Q: A tyrosine on a loop of the bacterial heat shock protein HspQ sits where a strand and a helix of a 77-residue minibinder meet the target.

Here is the target: MQQSRAKFGIGQLVRHKLFHYRGVVVDADPVFQGSPEWYEQMAQSQPPKDRPWYHVLVDNADYQTYVAERNLDLDTSGEPINHPAVELLFDDLHEGVYRRQGSIN

And here is the starting binder: QIIIIHADAFVDAVASNDNPYEVFEKVLNALKSTVSAKSLIEFGKIVLIYYYKTYGEDYDGKTDKDLEDELKEILAQ

This is the structural model for those sequences.
Amino acid sequence: MQQSRAKFGIGQLVRHKLFHYRGVVVDADPVFQGSPEWYEQMAQSQPPKDRPWYHVLVDNADYQTYVAERNLDLDTSGEPINHPAVELLFDDLHEGVYRRQGSIN
Amino acid sequence: QIIIIHADAFVDAVASNDNPYEVFEKVLNALKSTVSAKSLIEFGKIVLIYYYKTYGEDYDGKTDKDLEDELKEILAQ
């Protein structure tokens, strides 16, 4: 069995496939890390728990979303994300990818 | 603290259900105890726009205020 690798990394711009909001990835879980009770009750389409899930800072908002990989596309606009946490977590946006503040790696 | 919204609950509500509006209302109200009304209204507008474009014959004429008022009414139940 082949295991999927994460499609998106921290600092990448993404867009929700259905809801069309843009955002920047701030964390990626290789598998679902949310509540099992939440998943059973709320995720009726049963997105794969053994695939990546992403924390996304939403453009023009002050909240973030937790999103299964299958619901995201790469955003190719190159436009910055307007979110109060961006200045706290990232430096510059360069060629469509934010660089993490203080990142050594 | 940054509020986290589990977007996949809304995907199920509005993309693949027989009664998507009713399920959307249930998901919104289920999140009232963990997500602020402000954040639910803001994200709910995004989902509601998708709903009307998908299931309404014409999304035309709905303003941002119309959507906010609709969401406030849902959350007041």
């Amino acid at each position: 069995m082949q295991q999927s690798r994460a499609k998106f990394g921290i600092g990448q711009l993404v867009r929700h496939k259905l809801f069309h909001y843009r955002g920047v990835v701030v964390d990626a879980d290789p598998v679902f890390q949310g509540s099992p009770e939440w998943y059973e009750q709320m995720a009726q389409s049963q997105p794969p728990k053994d695939r990546p899930w992403y924390h996304v800072l939403v453009d023009n908002a002050d909240y973030q979303t937790y999103v299964a990989e299958r619901n995201l596309d790469l955003d190719t606009s190159g436009e910055p994300i307007n979110h109060p946490a961006v200045e706290l977590l990232f430096d510059d946006l360069h060629e469509g990818v934010y660089r993490r503040q203080g990142s050594i790696n | 603290q940054i509020i986290i919204i589990h977007a996949d609950a809304f995907v199920d509500a509005v993309a693949s259900n027989d009664n998507p509006y009713e399920v959307f209302e249930k998901v919104l109200n289920a999140l009232k105890s963990t997500v602020s009304a402000k954040s639910l209204i803001e994200f709910g507008k995004i989902v509601l726009i998708y709903y009307y474009k998908t299931y309404g014959e014409d999304y035309d004429g709905k303003t941002d205020k119309d959507l906010e008022d609709e969401l406030k009414e849902i959350l007041a139940q």

How do they fit together?

A: The structures and changes in binding described here are all predictions, not measurements. That tyrosine is target Y63. Beside it, the binder's N-terminal strand pairs with the backbone of target Q64 and Y66. Binder helix 1 reaches target W38, S45 and N71, while helix 3 covers target Y21 and Y63. Both helices close around target F19.

Q: Take A7→D/S39→I/E42→V/F43→R. Binder A7 rests on target T65 and shares a backbone hydrogen bond with Y66. In helix 3, S39 grazes target D62 and Y63, E42 grazes target Y63, and F43 lies against target Y21, Y63 and T65. Does this mutant leave binding intact?

A: No, it is predicted to impair binding severely, and it is dropped. The binder finds no reliable placement. Putting charges at the closely packed positions 7 and 43 is a plausible cause, but the mutations cannot be judged separately.

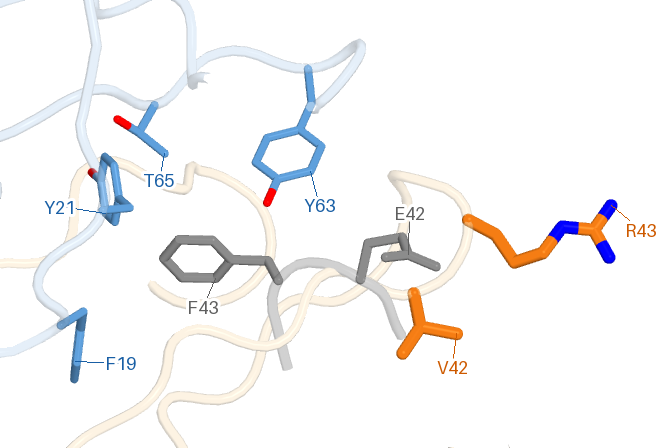
F43→R and E42→V are overlaid on the earlier pose near target F19, Y21, Y63 and T65, with old side chains gray, new ones orange and target residues blue. Each close-up shows one of several predicted models, with close polar atoms joined by dashes; only those that persist from model to model count as bonds in the text.

Q: How does I3→Y/A9→V/F10→E/V47→L compare with the start? Binder I3 pairs with the backbone of target Q64, A9 touches target W38 and M42, and F10 and V47 both meet target F19.

A: It probably underperforms, so the start stays. The modelled pose is too uncertain to give new contacts. A carboxylate at position 10 would seem a poor partner for a phenyl ring, though the other mutations may contribute.

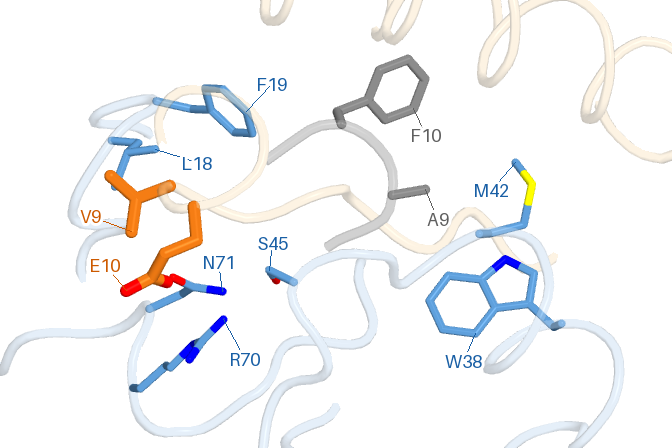
F10→E and A9→V are overlaid on the earlier pose, with target residues including F19, W38 and M42.

Q: I need a binder at least as good as the start. Does E42→H, replacing the glutamate that skims target Y63, clear that bar?

A: Yes, it is predicted to surpass it by a wide margin and becomes the best design so far. Binder H42 lies against target Y63 and hydrogen-bonds both to it and to the backbone of target N60. Histidine probably suits this loop by combining a flat ring with polar nitrogens. Removing a negative charge near target D59 and D62 may also help.

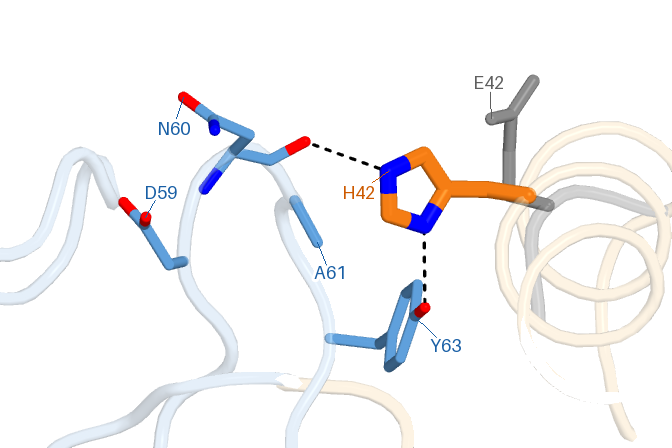
E42→H is shown with target D59, N60, A61 and Y63.

Q: What's the verdict on F43→H, at the neighboring ring that rests on target Y21, Y63 and T65?

A: Unfavorable: much weaker predicted binding, so F43 stays. No dependable pose emerges. Histidine is smaller and more polar than phenylalanine, and burying its nitrogens here may cost more than its ring recovers.

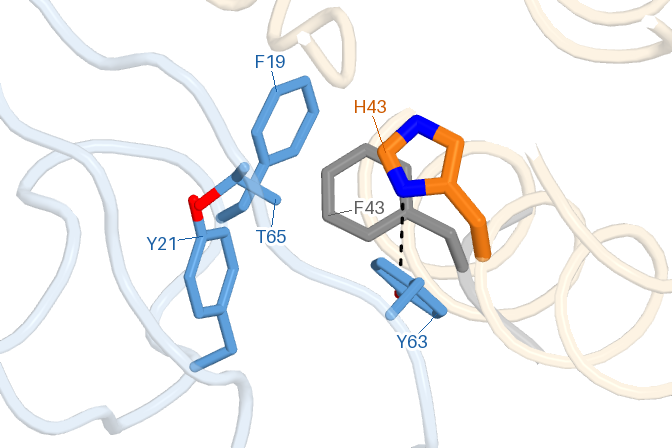
F43→H is shown among target F19, Y21, Y63 and T65.

Q: A turn further along helix 3, binder I46 touches target F19 and Y21. What is the impact of I46→Y?

A: Computed binding strength increases, and the mutation is carried forward with H42. The tyrosine keeps those partners and also reaches target H20. Its longer reach or its polar hydroxyl could account for the gain.

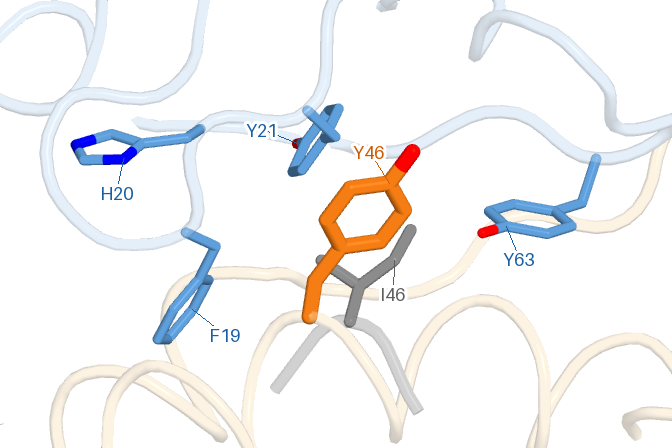
I46→Y is shown beside target F19, H20, Y21 and Y63.

Q: Binder A15, in helix 1, has no lasting contact with the target. Does A15→Q leave binding intact?

A: Yes, predicted binding is essentially untouched, and this mutant is not adopted. The glutamine just brushes target L18, while binder I2 loses contact with target H83. Neither change appears to matter much.

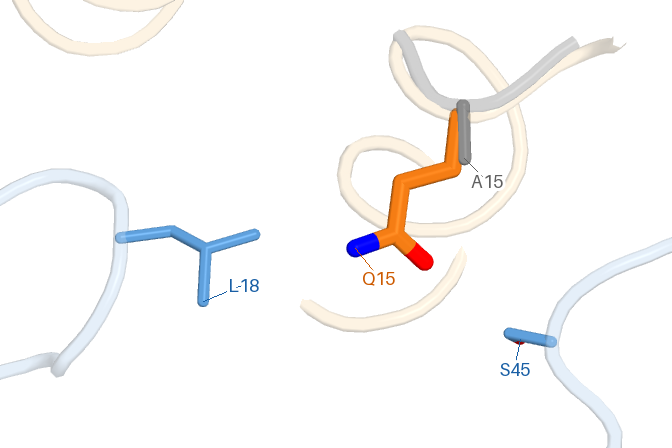
A15→Q is shown near target L18 and S45.

Q: Evaluate I3→P/I5→V/A15→Q/V23→K against the best design so far. Binder I3 pairs with target Q64, and I5 pairs with target Q64 and Y66 while touching Y63. Neither A15 nor V23, in helix 2, has a steady partner.

A: It probably outperforms that design, and all four mutations are kept. The backbone pairing survives, P3 now meets target Y63, and V5 adds target T65. Binder Q15 settles against target L18, and K23 grazes target Q44. Elsewhere, binder I2 and H6 gain hydrogen bonds to target Q64 and W38 respectively, and D8 packs against target A68, though D12 leaves target A43. Proline's rigidity and valine's compactness may seat the strand better, but no single mutation can take the credit.

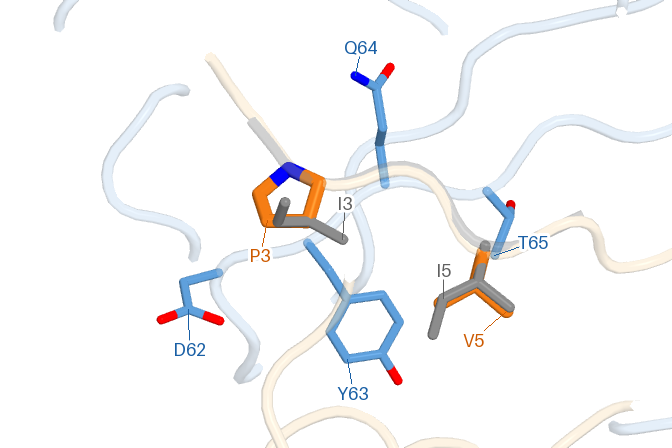
I5→V and I3→P are shown along target D62, Y63, Q64 and T65.

Q: Binder S39 now hydrogen-bonds to target D62 and leans on Y63. Is S39→L at least as good as the best design so far?

A: No, it is predicted to fall short, and S39 stays. Leucine still touches target Y63 but cannot hydrogen-bond to D62, and binder V5, H6 and D8 also lose contacts. A small hydroxyl side chain probably fits this acidic loop better than a bulky nonpolar one.

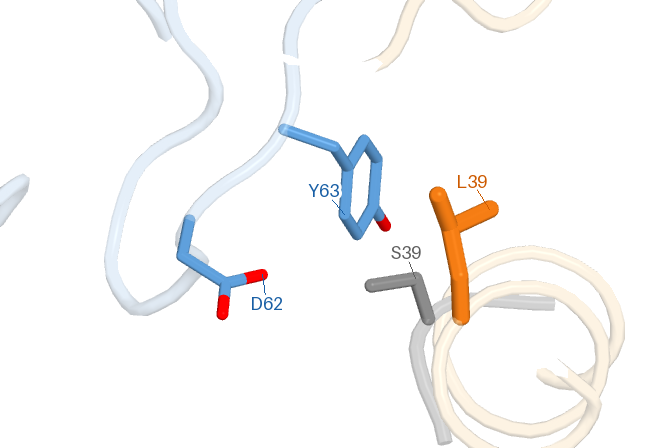
S39→L is shown with target D62 and Y63.

Q: What's the verdict on Y46→N, replacing the tyrosine that spans target F19, H20 and Y21?

A: Indifferent: no real change in predicted binding, so Y46 remains. Asparagine touches only target F19, which suggests that the tyrosine's wider contacts are dispensable and do not by themselves explain its advantage over isoleucine. Perhaps this position likes a polar group, although the two comparisons involve different backgrounds.

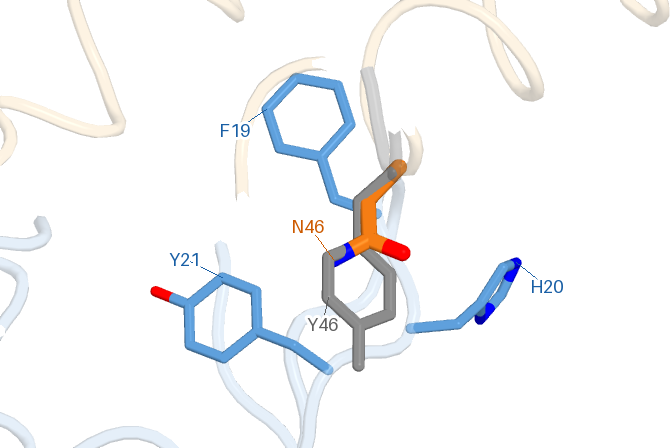
Y46→N is shown beside target F19, H20 and Y21.

Q: Binder F43 now nestles among target F19, Y21, Y63 and T65, with a hydrogen bond from its backbone to Y63. What does F43→L do to binding strength?

A: Modelled binding strength decreases, and F43 is retained. Leucine holds on to target Y21 and Y63, hydrogen bond included, but misses F19 and T65. Although binder H42 gains packing against target N60, V5 loses its packing and H6 its hydrogen bond. Taken with the histidine mutant, this suggests that the position needs both size and nonpolar character.

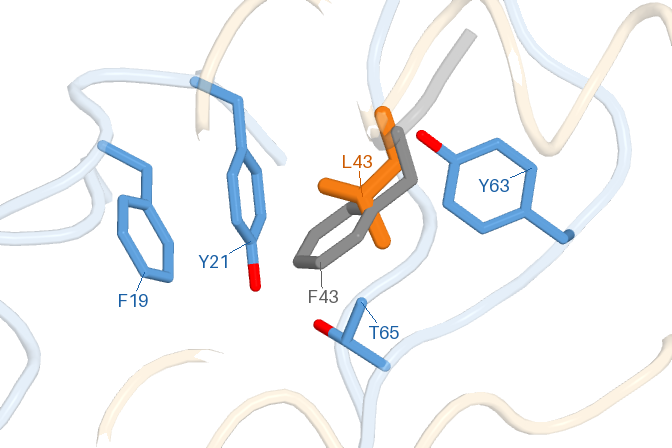
F43→L is shown among target F19, Y21, Y63 and T65.

Q: In the binder's strand, V5 sits against target Y63 and T65 and pairs with Q64 and Y66. Does V5→H leave binding intact?

A: No, it is expected to impair binding badly, so V5 stays. Histidine preserves the backbone pairing and the contact with target Y63 but loses T65. Binder H6 picks up target Y66, and binder Y46 loses target H20. These modest shifts hardly explain so large a drop; a polar ring may simply fit poorly where a branched aliphatic side chain sits well.

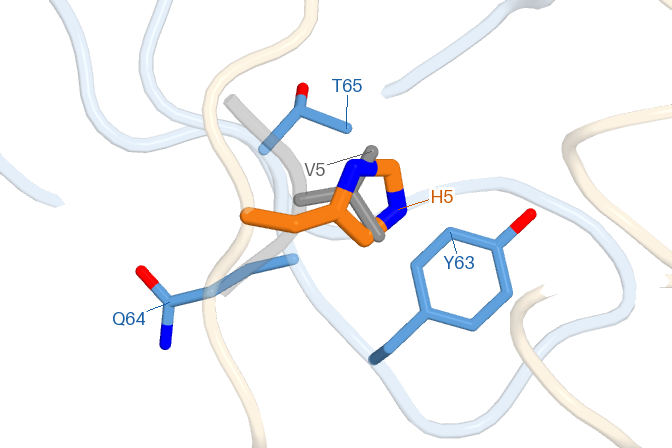
V5→H is shown against target Y63, Q64 and T65.

Q: Binder V47, in helix 3, presses on target F19. How does V47→L alone compare with the best design so far?

A: It probably underperforms by a long way and is set aside. Leucine still meets target F19, but binder F43 no longer does, and target W38 loses its hydrogen bond with binder H6 and its contact with binder L31. New contacts with target M42, A43 and V67 apparently do not compensate. The longer side chain may crowd this spot and shift the whole binder.

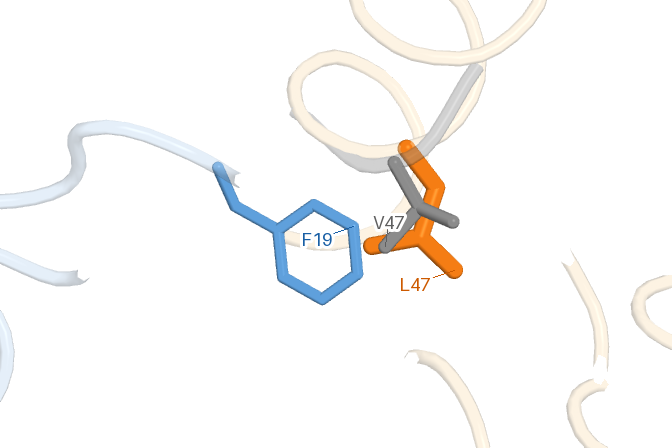
V47→L is shown next to target F19.

Q: Binder D69, in helix 4, makes no steady target contact. Does D69→E meet the standard of the best design so far?

A: Yes, it matches it in the predictions, without replacing it. Glutamate also stays clear of the target, and keeping the same charge away from the interface presumably changes little.

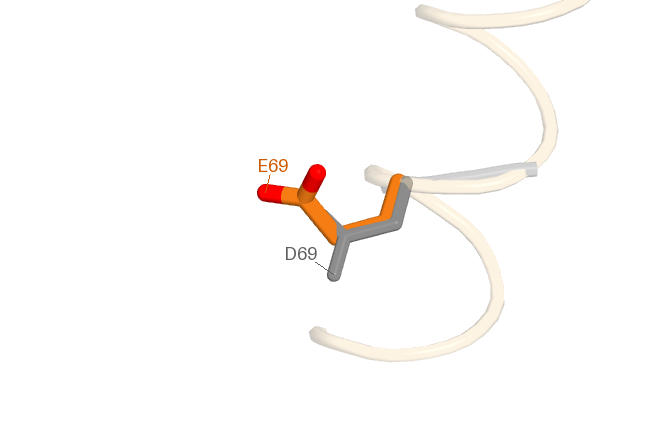
D69→E is shown with no target residue close enough to draw.

Q: What's the verdict on I4→N/A7→L/S16→T/S39→M? Binder I4 touches target Q64, and A7 rests on target T65 while pairing with Y66. Binder S16 hydrogen-bonds to target Q44 from a loop, and S39 engages target D62 and Y63.

A: Unfavorable: far weaker predicted binding, so none is kept. Binder N4 retains its contact and adds a hydrogen bond to the backbone of target Y66, but L7 loses its own bond there while reaching target Y21. Binder T16 lets go of the target, and M39 keeps only target Y63. Contacts also shift along the strand and helix 1. Bulk at position 7 may pry open the end of the strand pairing, but the lost serine hydrogen bonds could matter as much.

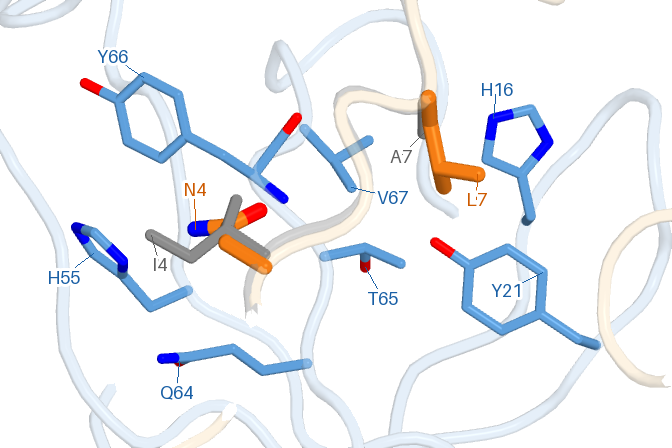
A7→L and I4→N are shown with target residues including Y21, Q64, T65 and Y66.

Q: Binder N17, in the loop after helix 1, only skims target Q44. What is the impact of N17→K?

A: Predicted binding strength is unaffected, and N17 stays. Lysine makes the same glancing contact, so its charge probably faces solvent.

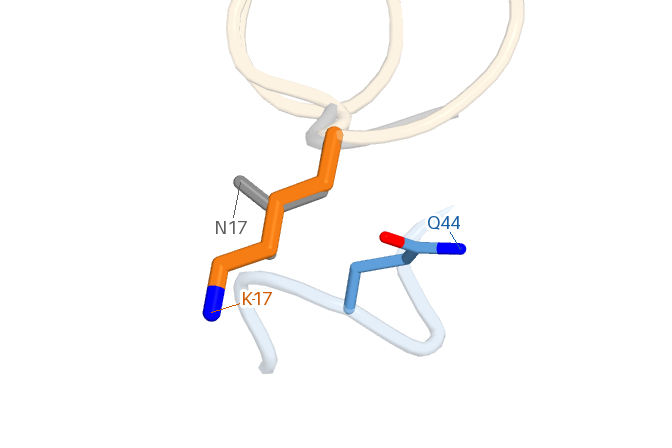
N17→K is shown near target Q44.

Q: Binder I2 touches target L57, Y63, Q64 and H83, and its backbone hydrogen-bonds to Q64. Does I2→L leave binding intact?

A: Yes, computed binding is essentially unchanged, and I2 is retained. Leucine keeps target Q64 and H83 and the hydrogen bond but gives up L57 and Y63, and binder P3 also leaves target Y63. Packing at this end of the chain seems forgiving.

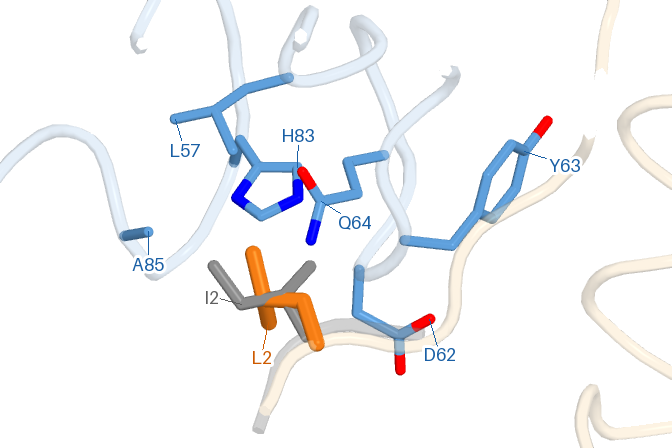
I2→L is shown with target residues including L57, Y63, Q64 and H83.

Q: Which design is best overall?

A: The one carrying I3→P/I5→V/A15→Q/V23→K/E42→H/I46→Y. It is predicted to bind far better than the start, and its interface is modelled with confidence.

Its sequence is: QIPIVHADAFVDAVQSNDNPYEKFEKVLNALKSTVSAKSLIHFGKYVLIYYYKTYGEDYDGKTDKDLEDELKEILAQ

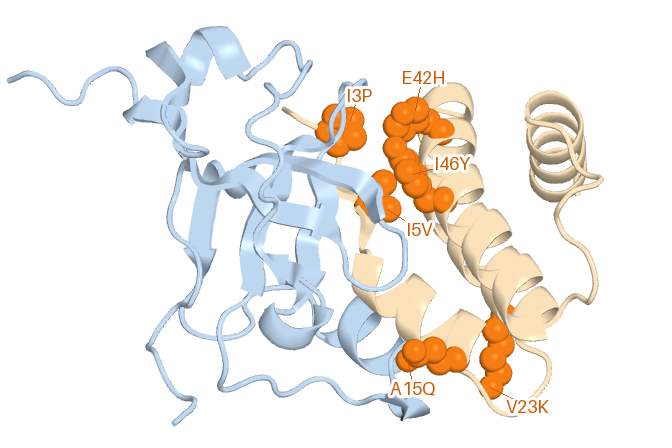
The whole final complex is shown with the target pale blue, the binder pale orange and the side chains that differ from the start as orange spheres.

Q: What does this target want from a binder?

A: The predictions favor a strand paired with target Q64 and Y66, with a compact nonpolar residue at binder position 5. On helix 3, they favor phenylalanine at 43 among the target's aromatic rings and valine at 47 against target F19. The target loop from N60 to Y63 suits hydrogen-bonding partners: serine at binder position 39 and, above all, histidine at 42. Binder D8 and D12 supply further modelled hydrogen bonds, and F10, V11, V14 and Y50 surround target F19, though no mutant isolates their contributions.

Binder positions 2, 15, 17 and 69 tolerate the replacements considered, and 46 takes tyrosine or asparagine. The predictions disfavor histidine at 5 or 43 and leucine at 39, 43 or 47, so even swapping one nonpolar side chain for another can be costly. On the weaker evidence of combined mutations, they also argue against bulk at 7 and charge at 7, 10 or 43.